Designing a minibinder against nuclear receptor 2C2-associated protein

Our target is nuclear receptor 2C2-associated protein, from amniotes, and the sequence shown may be just one domain of it.

Target: MPEAPLICSETASRVSSVLHRDAKQFGKKHMFDGSEETCWSSDQGSSQWVTLEFPQTVQVSRLQLQFQGGFACRLCTLEGCRKGEELVKILDFYPDDVHALQSFPVQGATLDRLRITFARSTDFFGRIVVYHLSVLGEKL

The binder is a helical minibinder of 70 residues.

Starting design: DFYKILEILKKRVKKLLPHVSDRRIDNLFEILDASVDVFEGMDSSEEEEEEFLEYLLRIVAKFVNDMLNQ

Structure prediction before any mutation:
């Protein structure tokens, strides 16, 4: 089965913070709207993350992220779990500090909920800026 | 001071990248203004001010390079 986008209108999302708490301008929705002109921007700080909760169990095979260069990170941790369970580390991956869309393979992770933690921000004050986040795989 | 530098840089970037929308460029500079807000709220040495300027210039240069290679 070919990989397909897993994020849909029923996918619940949360983020660690939003710059100026201005969800209209910098909120999480901008990661999923296909626009290269709008983005999620976190606030300053050292703990930056995104969580997704899918309406059904999925098998994740790839993550894609597009950062704003200068507001990316050098280390991401993917955690996942089934409904009602605690998050467990699946893998670390290592983005480059560039604008281009980056792809990260995931060795068949079955989950209902995931969290991506962004560590070692390239920003002076720890912010993360993401234009696009996609999760690819198979609905189960 | 840093805000004035960013205004100058924004105008130059718009001139260098006529194929990139004003909204995309404005978005970057709004993000950078927020960095200046944080820095201006700190006590900083002359060395730290120089480091911050180099940081801002590096981000703008990276943006221009990325948009030209798009």
């Amino acid at each position: 089965m070919p990989e397909a986008p897993l994020i849909c209108s029923e996918t619940a999302s949360r983020v660690s913070s939003v710059l100026h708490r201005d969800a209209k301008q910098f909120g999480k929705k901008h990661m999923f709207d296909g626009s290269e002109e709008t983005c999620w921007s976190s606030d300053q700080g050292s703990s930056q993350w995104v969580t997704l909760e899918f309406p059904q169990t999925v098998q994740v095979s790839r993550l894609q992220l597009q950062f704003q260069g200068g507001f990316a990170c050098r280390l991401c941790t993917l955690e996942g779990c089934r409904k009602g369970e605690e998050l467990v580390k699946i893998l670390d991956f290592y983005p480059d500090d560039v604008h281009a869309l980056q792809s990260f393979p995931v060795q068949g992770a079955t989950l209902d909920r995931l969290r991506i933690t962004f560590a070692r921000s390239t920003d002076f004050f720890g912010r993360i800026v993401v234009y696009h986040l996609s999760v690819l795989g198979e609905k189960l | 001071d840093f805000y004035k530098i960013l205004e100058i840089l924004k105008k130059r970037v718009k001139k260098l990248l006529p194929h990139v929308s004003d909204r995309r460029i404005d978005n970057l500079f709004e993000i950078l203004d927020a960095s200046v807000d944080v820095f201006e709220g700190m006590d900083s040495s002359e060395e730290e001010e120089e480091e911050f300027l180099e940081y801002l210039l590096r981000i703008v240069a990276k943006f221009v390079n990325d948009m030209l290679n798009q």

The site is mostly loops. It offers the aromatic target residues F26, F71, F124, F125 and Y131, alongside polar ones such as Q25, E36, E37, H99, D123 and R127. The binder meets it chiefly with its second and third helices. All structures and changes in binding here are computer predictions, with no laboratory measurement behind them.

Each variant is built on the baseline, the best design so far, and compared with it. Every substitution is in the binder.

We begin with Y55→F, F63→Q and Q70→H. Y55 packs against and hydrogen-bonds to target D123 and F124, while F63 grazes target Q68 and Q70 grazes target E36 and H99. The variant is predicted to bind more weakly. Q63 gains a hydrogen bond to target Q68, but H70 makes no lasting contact, and F55 keeps its packing without the hydrogen bonds. The missing hydroxyl is a suspect, though the substitutions cannot be separated.

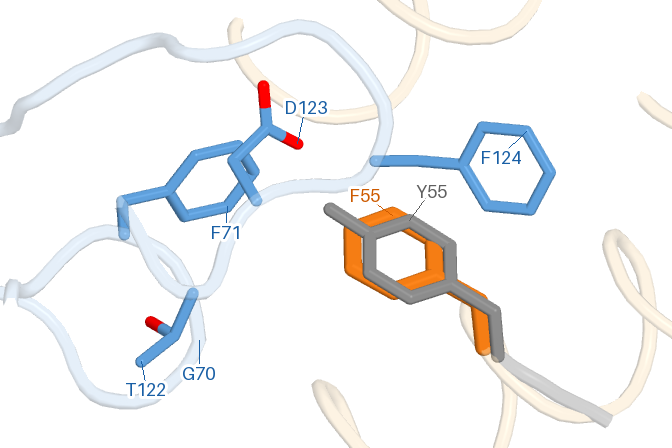
Y55→F beside target F71, D123 and F124, with the old side chain in gray, the new one in orange and the target's residues in blue. The close-ups each come from a single predicted structure, whose polar contacts are dashed; a bond that most other predictions lack is treated as absent in the text.

Next, L32→K replaces a second-helix leucine that rests against target F71. The result is a large predicted loss. Lysine still reaches the ring, while contacts elsewhere reshuffle. A charged group probably sits poorly in this greasy spot.

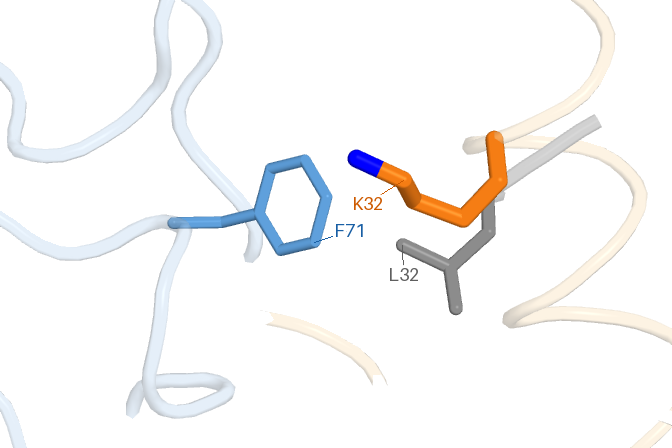
L32→K beside target F71.

Now take R24→W, A34→T and D66→L together. R24 hydrogen-bonds to target Q68, Y131 and the E36 backbone, A34 touches target L19, and D66 hydrogen-bonds to the backbone of target H99. This variant badly underperforms in silico, and the binder cannot be placed reliably. Trading polar anchors for hydrophobic side chains may be responsible, but we cannot single out a substitution.

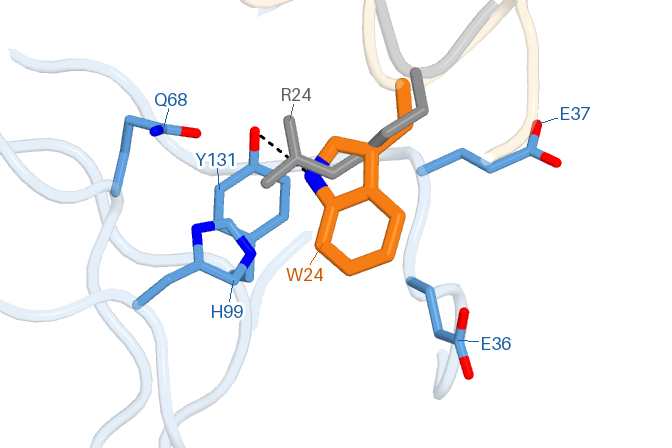
R24→W near target E36, E37, Q68, H99 and Y131.

In the third helix, I59→T changes a residue lying against target G70 and F71. Predicted binding weakens. Threonine only brushes F71, and is probably too small and polar to cover this surface.

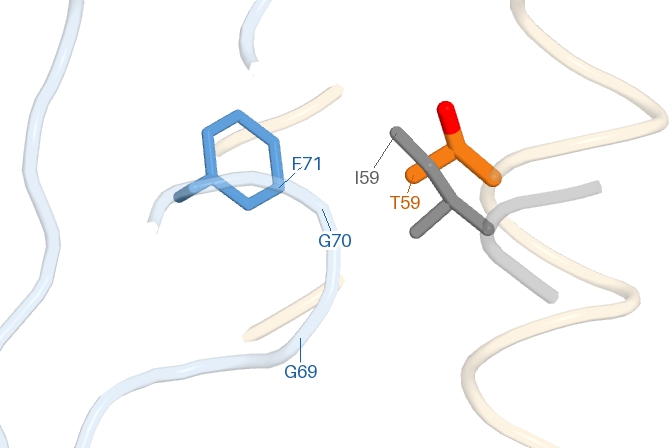
I59→T near target G69, G70 and F71.

L32→V shortens the leucine that meets target F71. Predicted binding is essentially unchanged, so the starting design remains the baseline. Valine keeps the contact, suggesting that hydrophobic character matters more here than exact size.

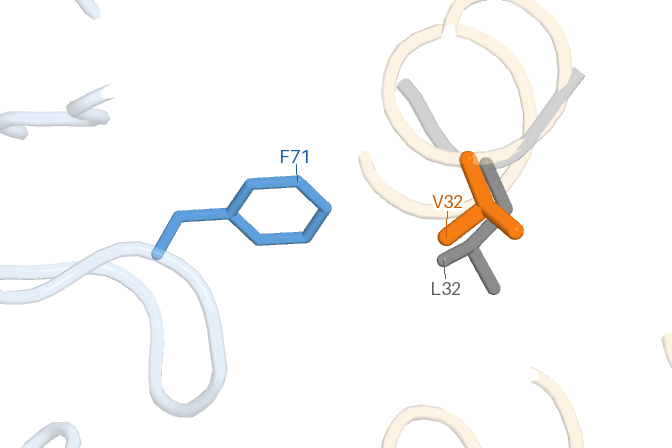
L32→V beside target F71.

E30→D shortens a second-helix side chain that hydrogen-bonds to target Q25. The variant is predicted to bind more tightly and becomes the baseline. Aspartate keeps that bond. Binder S21, R23 and R24 gain packing against target E37, T38 and E36 respectively, although R24 and N27 lose hydrogen bonds. The shorter reach may reseat the helix, but these mixed changes offer no clear explanation.

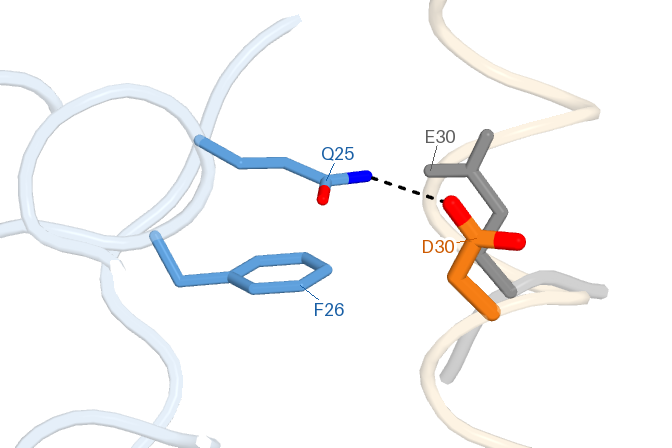
E30→D beside target Q25 and F26.

Further along that helix, S35→A removes a hydroxyl from a residue that touches target F125 and hydrogen-bonds to target R127. We get a predicted loss. Alanine retains the packing but cannot bond to the arginine, which is the likely cost.

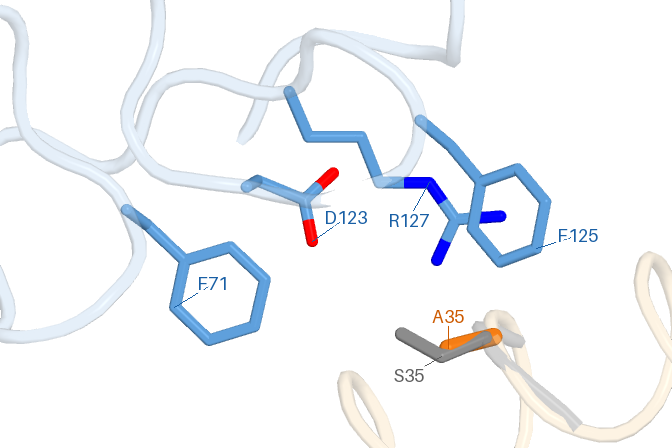
S35→A among target F71, D123, F125 and R127.

F63→Y adds a hydroxyl to the ring that skims target Q68. It underperforms in silico. Tyrosine packs more fully against Q68, yet binder S21 and R23 lose their packing against target E37 and T38. A local contact may come at the expense of the fit elsewhere.

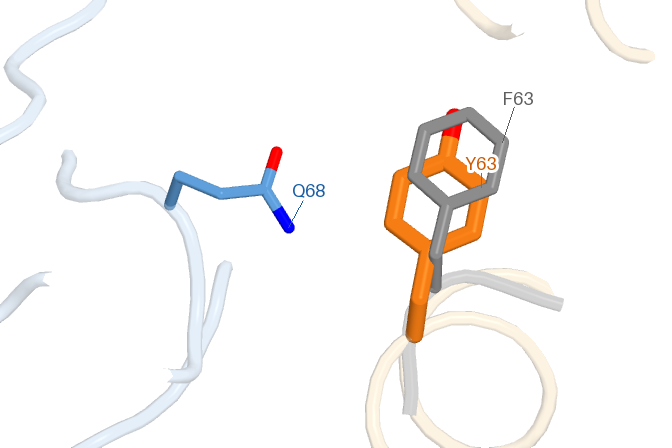
F63→Y beside target Q68.

S35→N puts an amide in place of the serine that meets target F125 and R127. This brings a predicted gain, and the baseline now carries D30 and N35. Asparagine keeps both contacts and adds a hydrogen bond to target D123. An amide can both donate and accept, which plausibly suits a position between an acid and a base, and fits the result with alanine.

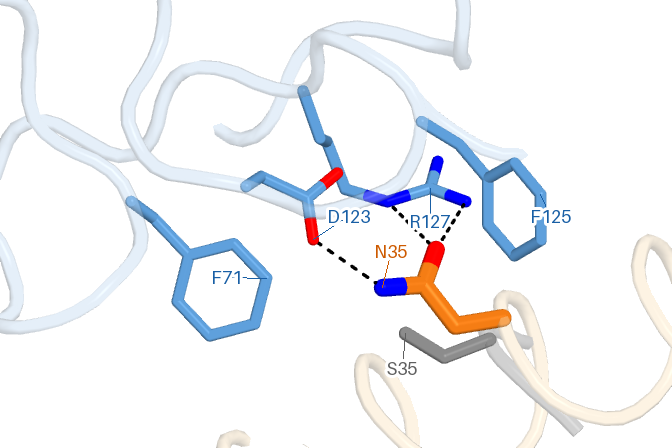
S35→N among target F71, D123, F125 and R127.

About a turn away, V38→L enlarges a residue packed against target Q44 and F125. Predicted binding holds level, and we keep valine. Leucine touches the same partners, while binder F52 loses contact with target F124 and F125. The extra bulk seems to bring no net benefit.

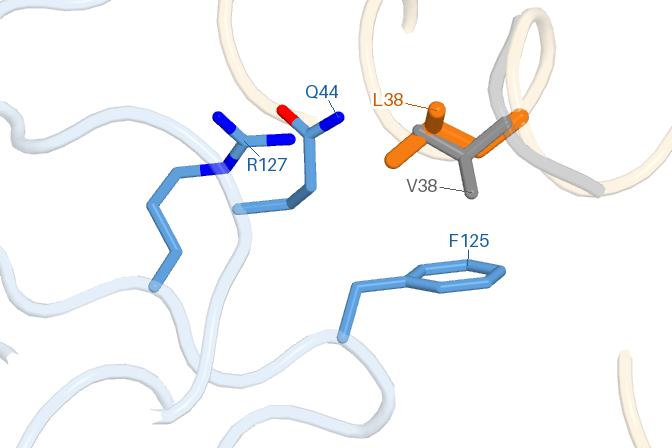
V38→L near target Q44, F125 and R127.

D26→N removes a charge from a second-helix residue with no stable target contact. The prediction hardly moves, and the baseline stays. Asparagine finds no partner either, so this position probably contributes little to the interface.

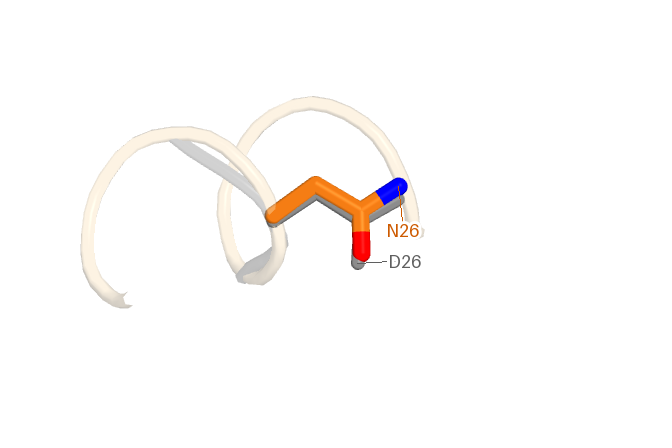
D26→N, with no target residue close enough to draw.

The next variant combines I31→L, K62→L and D66→N. I31 nestles among target F26, S41, F71 and V129. K62 lies against target G69 and D97, hydrogen-bonding to the D97 backbone, and D66 touches target H99. The combination is predicted to bind much more weakly. L31 loses target S41, L62 loses target D97, and N66 stays against target H99. Altered shape at 31 and the missing amine at 62 could both contribute, but neither is tested alone.

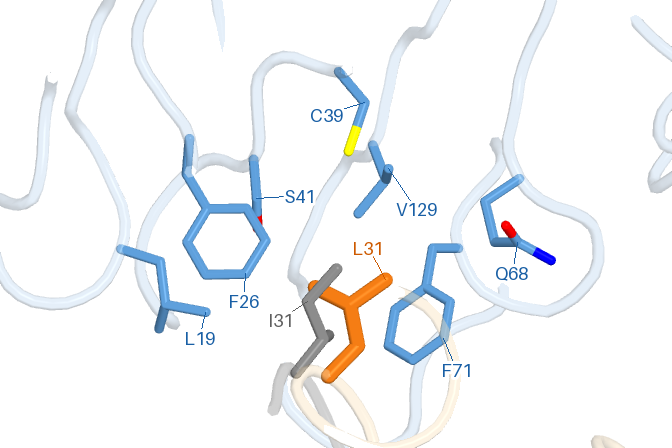
I31→L among target L19, F26, S41, F71 and V129.

F39→Y alters a second-helix ring that leans on target F125. The variant performs about like the baseline in silico and is not kept. Tyrosine makes the same contact, and its hydroxyl apparently adds nothing.

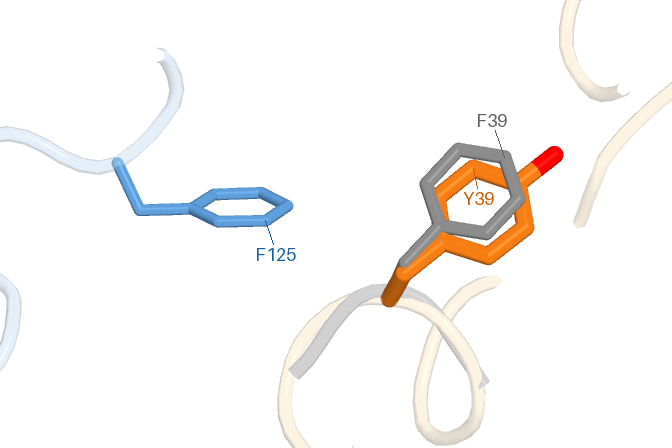
F39→Y beside target F125.

We return to L32→K, now with D30 and N35 present and the leucine still against target F71. Again there is a predicted loss, though a less severe one. This time lysine only skims the ring. Together with the valine result, this suggests that the position needs a nonpolar side chain.

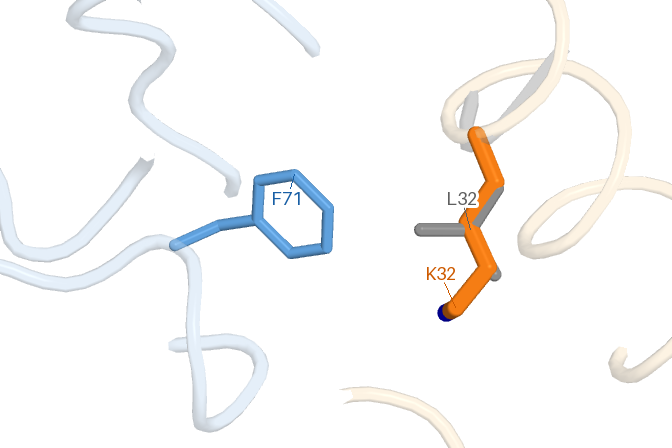
L32→K beside target F71, in the design carrying D30 and N35.

Consider R24→K, L57→R and D66→E. In this baseline, R24 packs against target E36 and E37, forms a salt bridge with E36, and hydrogen-bonds to its backbone and to target H99. L57 has no lasting target contact, and D66 touches target H99. The variant outperforms in silico, and all three substitutions enter the baseline. K24 gives up the salt bridge and the H99 bond, keeps the backbone bond, and packs against target E37 and Y131. R57 remains off the interface. E66 reaches target V98 and hydrogen-bonds to the H99 backbone. That longer reach may help, but the credit belongs to the set.

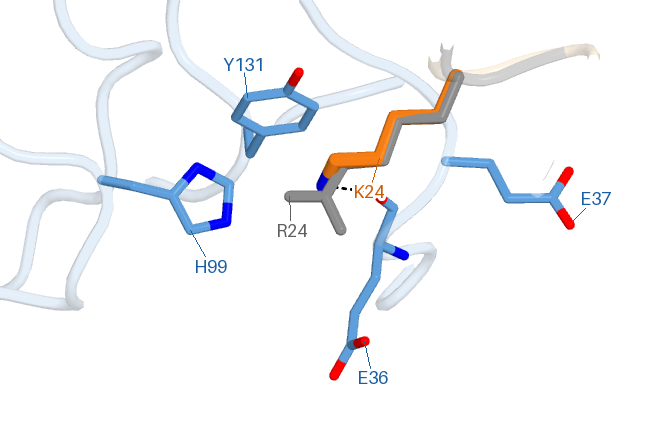
R24→K near target E36, E37, H99 and Y131.

E66→K reverses the charge of the residue that meets target V98 and H99. The variant is predicted to bind more weakly. Lysine still touches H99 but loses V98 and the backbone bond, and a new salt bridge between binder K62 and target D97 does not make up the difference. The backbone probably needs a hydrogen-bond acceptor, which lysine's side chain cannot supply.

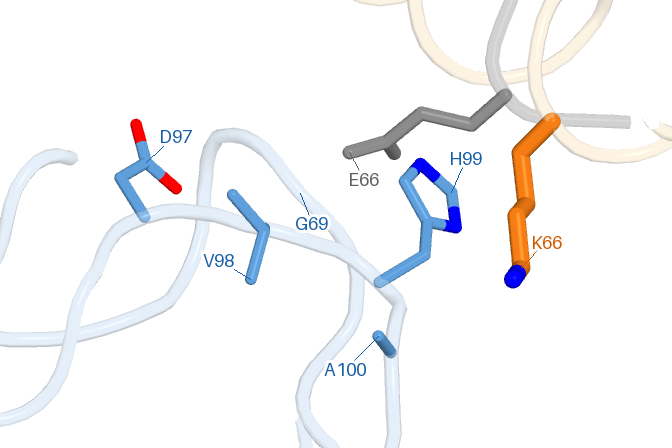
E66→K near target D97, V98 and H99.

K24→G removes the side chain that bonds to the backbone of target E36 and packs against target E37 and Y131. The outcome is a predicted loss. Glycine makes only a glancing contact with E37. The lost contacts are the likely cause, and glycine may also loosen the helix.

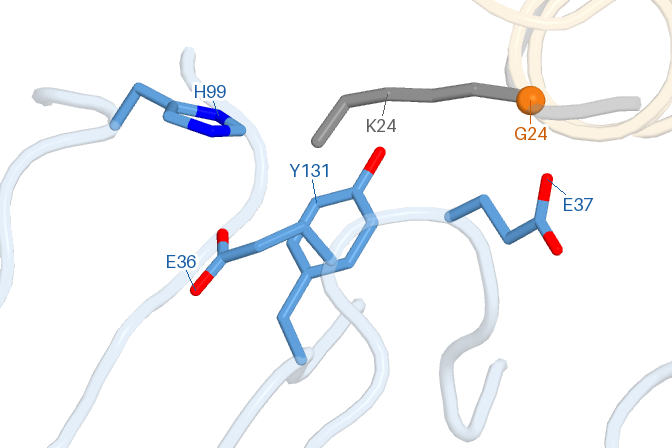
K24→G near target E36, E37, H99 and Y131.

The best design overall therefore carries R24→K, E30→D, S35→N, L57→R and D66→E. It is predicted to bind far more tightly than the starting design, with a confidently modelled interface.

Final design: DFYKILEILKKRVKKLLPHVSDRKIDNLFDILDANVDVFEGMDSSEEEEEEFLEYLRRIVAKFVNEMLNQ

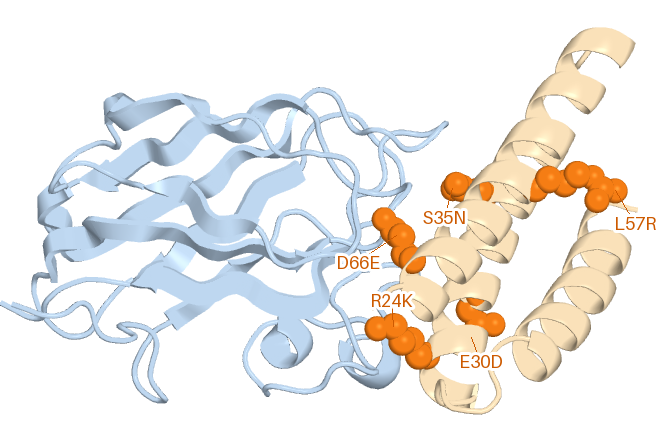
The whole final complex, with the target in pale blue, the binder in pale orange and the side chains that differ from the start as orange spheres.

So what does this target want from a binder? The predictions favor a hydrophobic center, with binder I31, L32 and I59 covering the surface around target G70 and F71, and binder V38, F39, M42 and F52 gathered around target F125. Valine at 32, leucine at 38 and tyrosine at 39 are tolerated without predicted gain.

Around that center, they favor polar side chains of the right reach: aspartate at binder position 30 for target Q25, and asparagine at 35 between target D123 and R127. They also favor lysine at 24 for the backbone of target E36 and glutamate at 66 for that of target H99, although these arrive together with R57. Binder Y55 and K62 bond to target D123 and D97 and seem worth keeping, though their evidence, like that for I31, comes only from combined substitutions.

The predictions argue against lysine at binder positions 32 and 66, threonine at 59, tyrosine at 63, alanine at 35 and glycine at 24.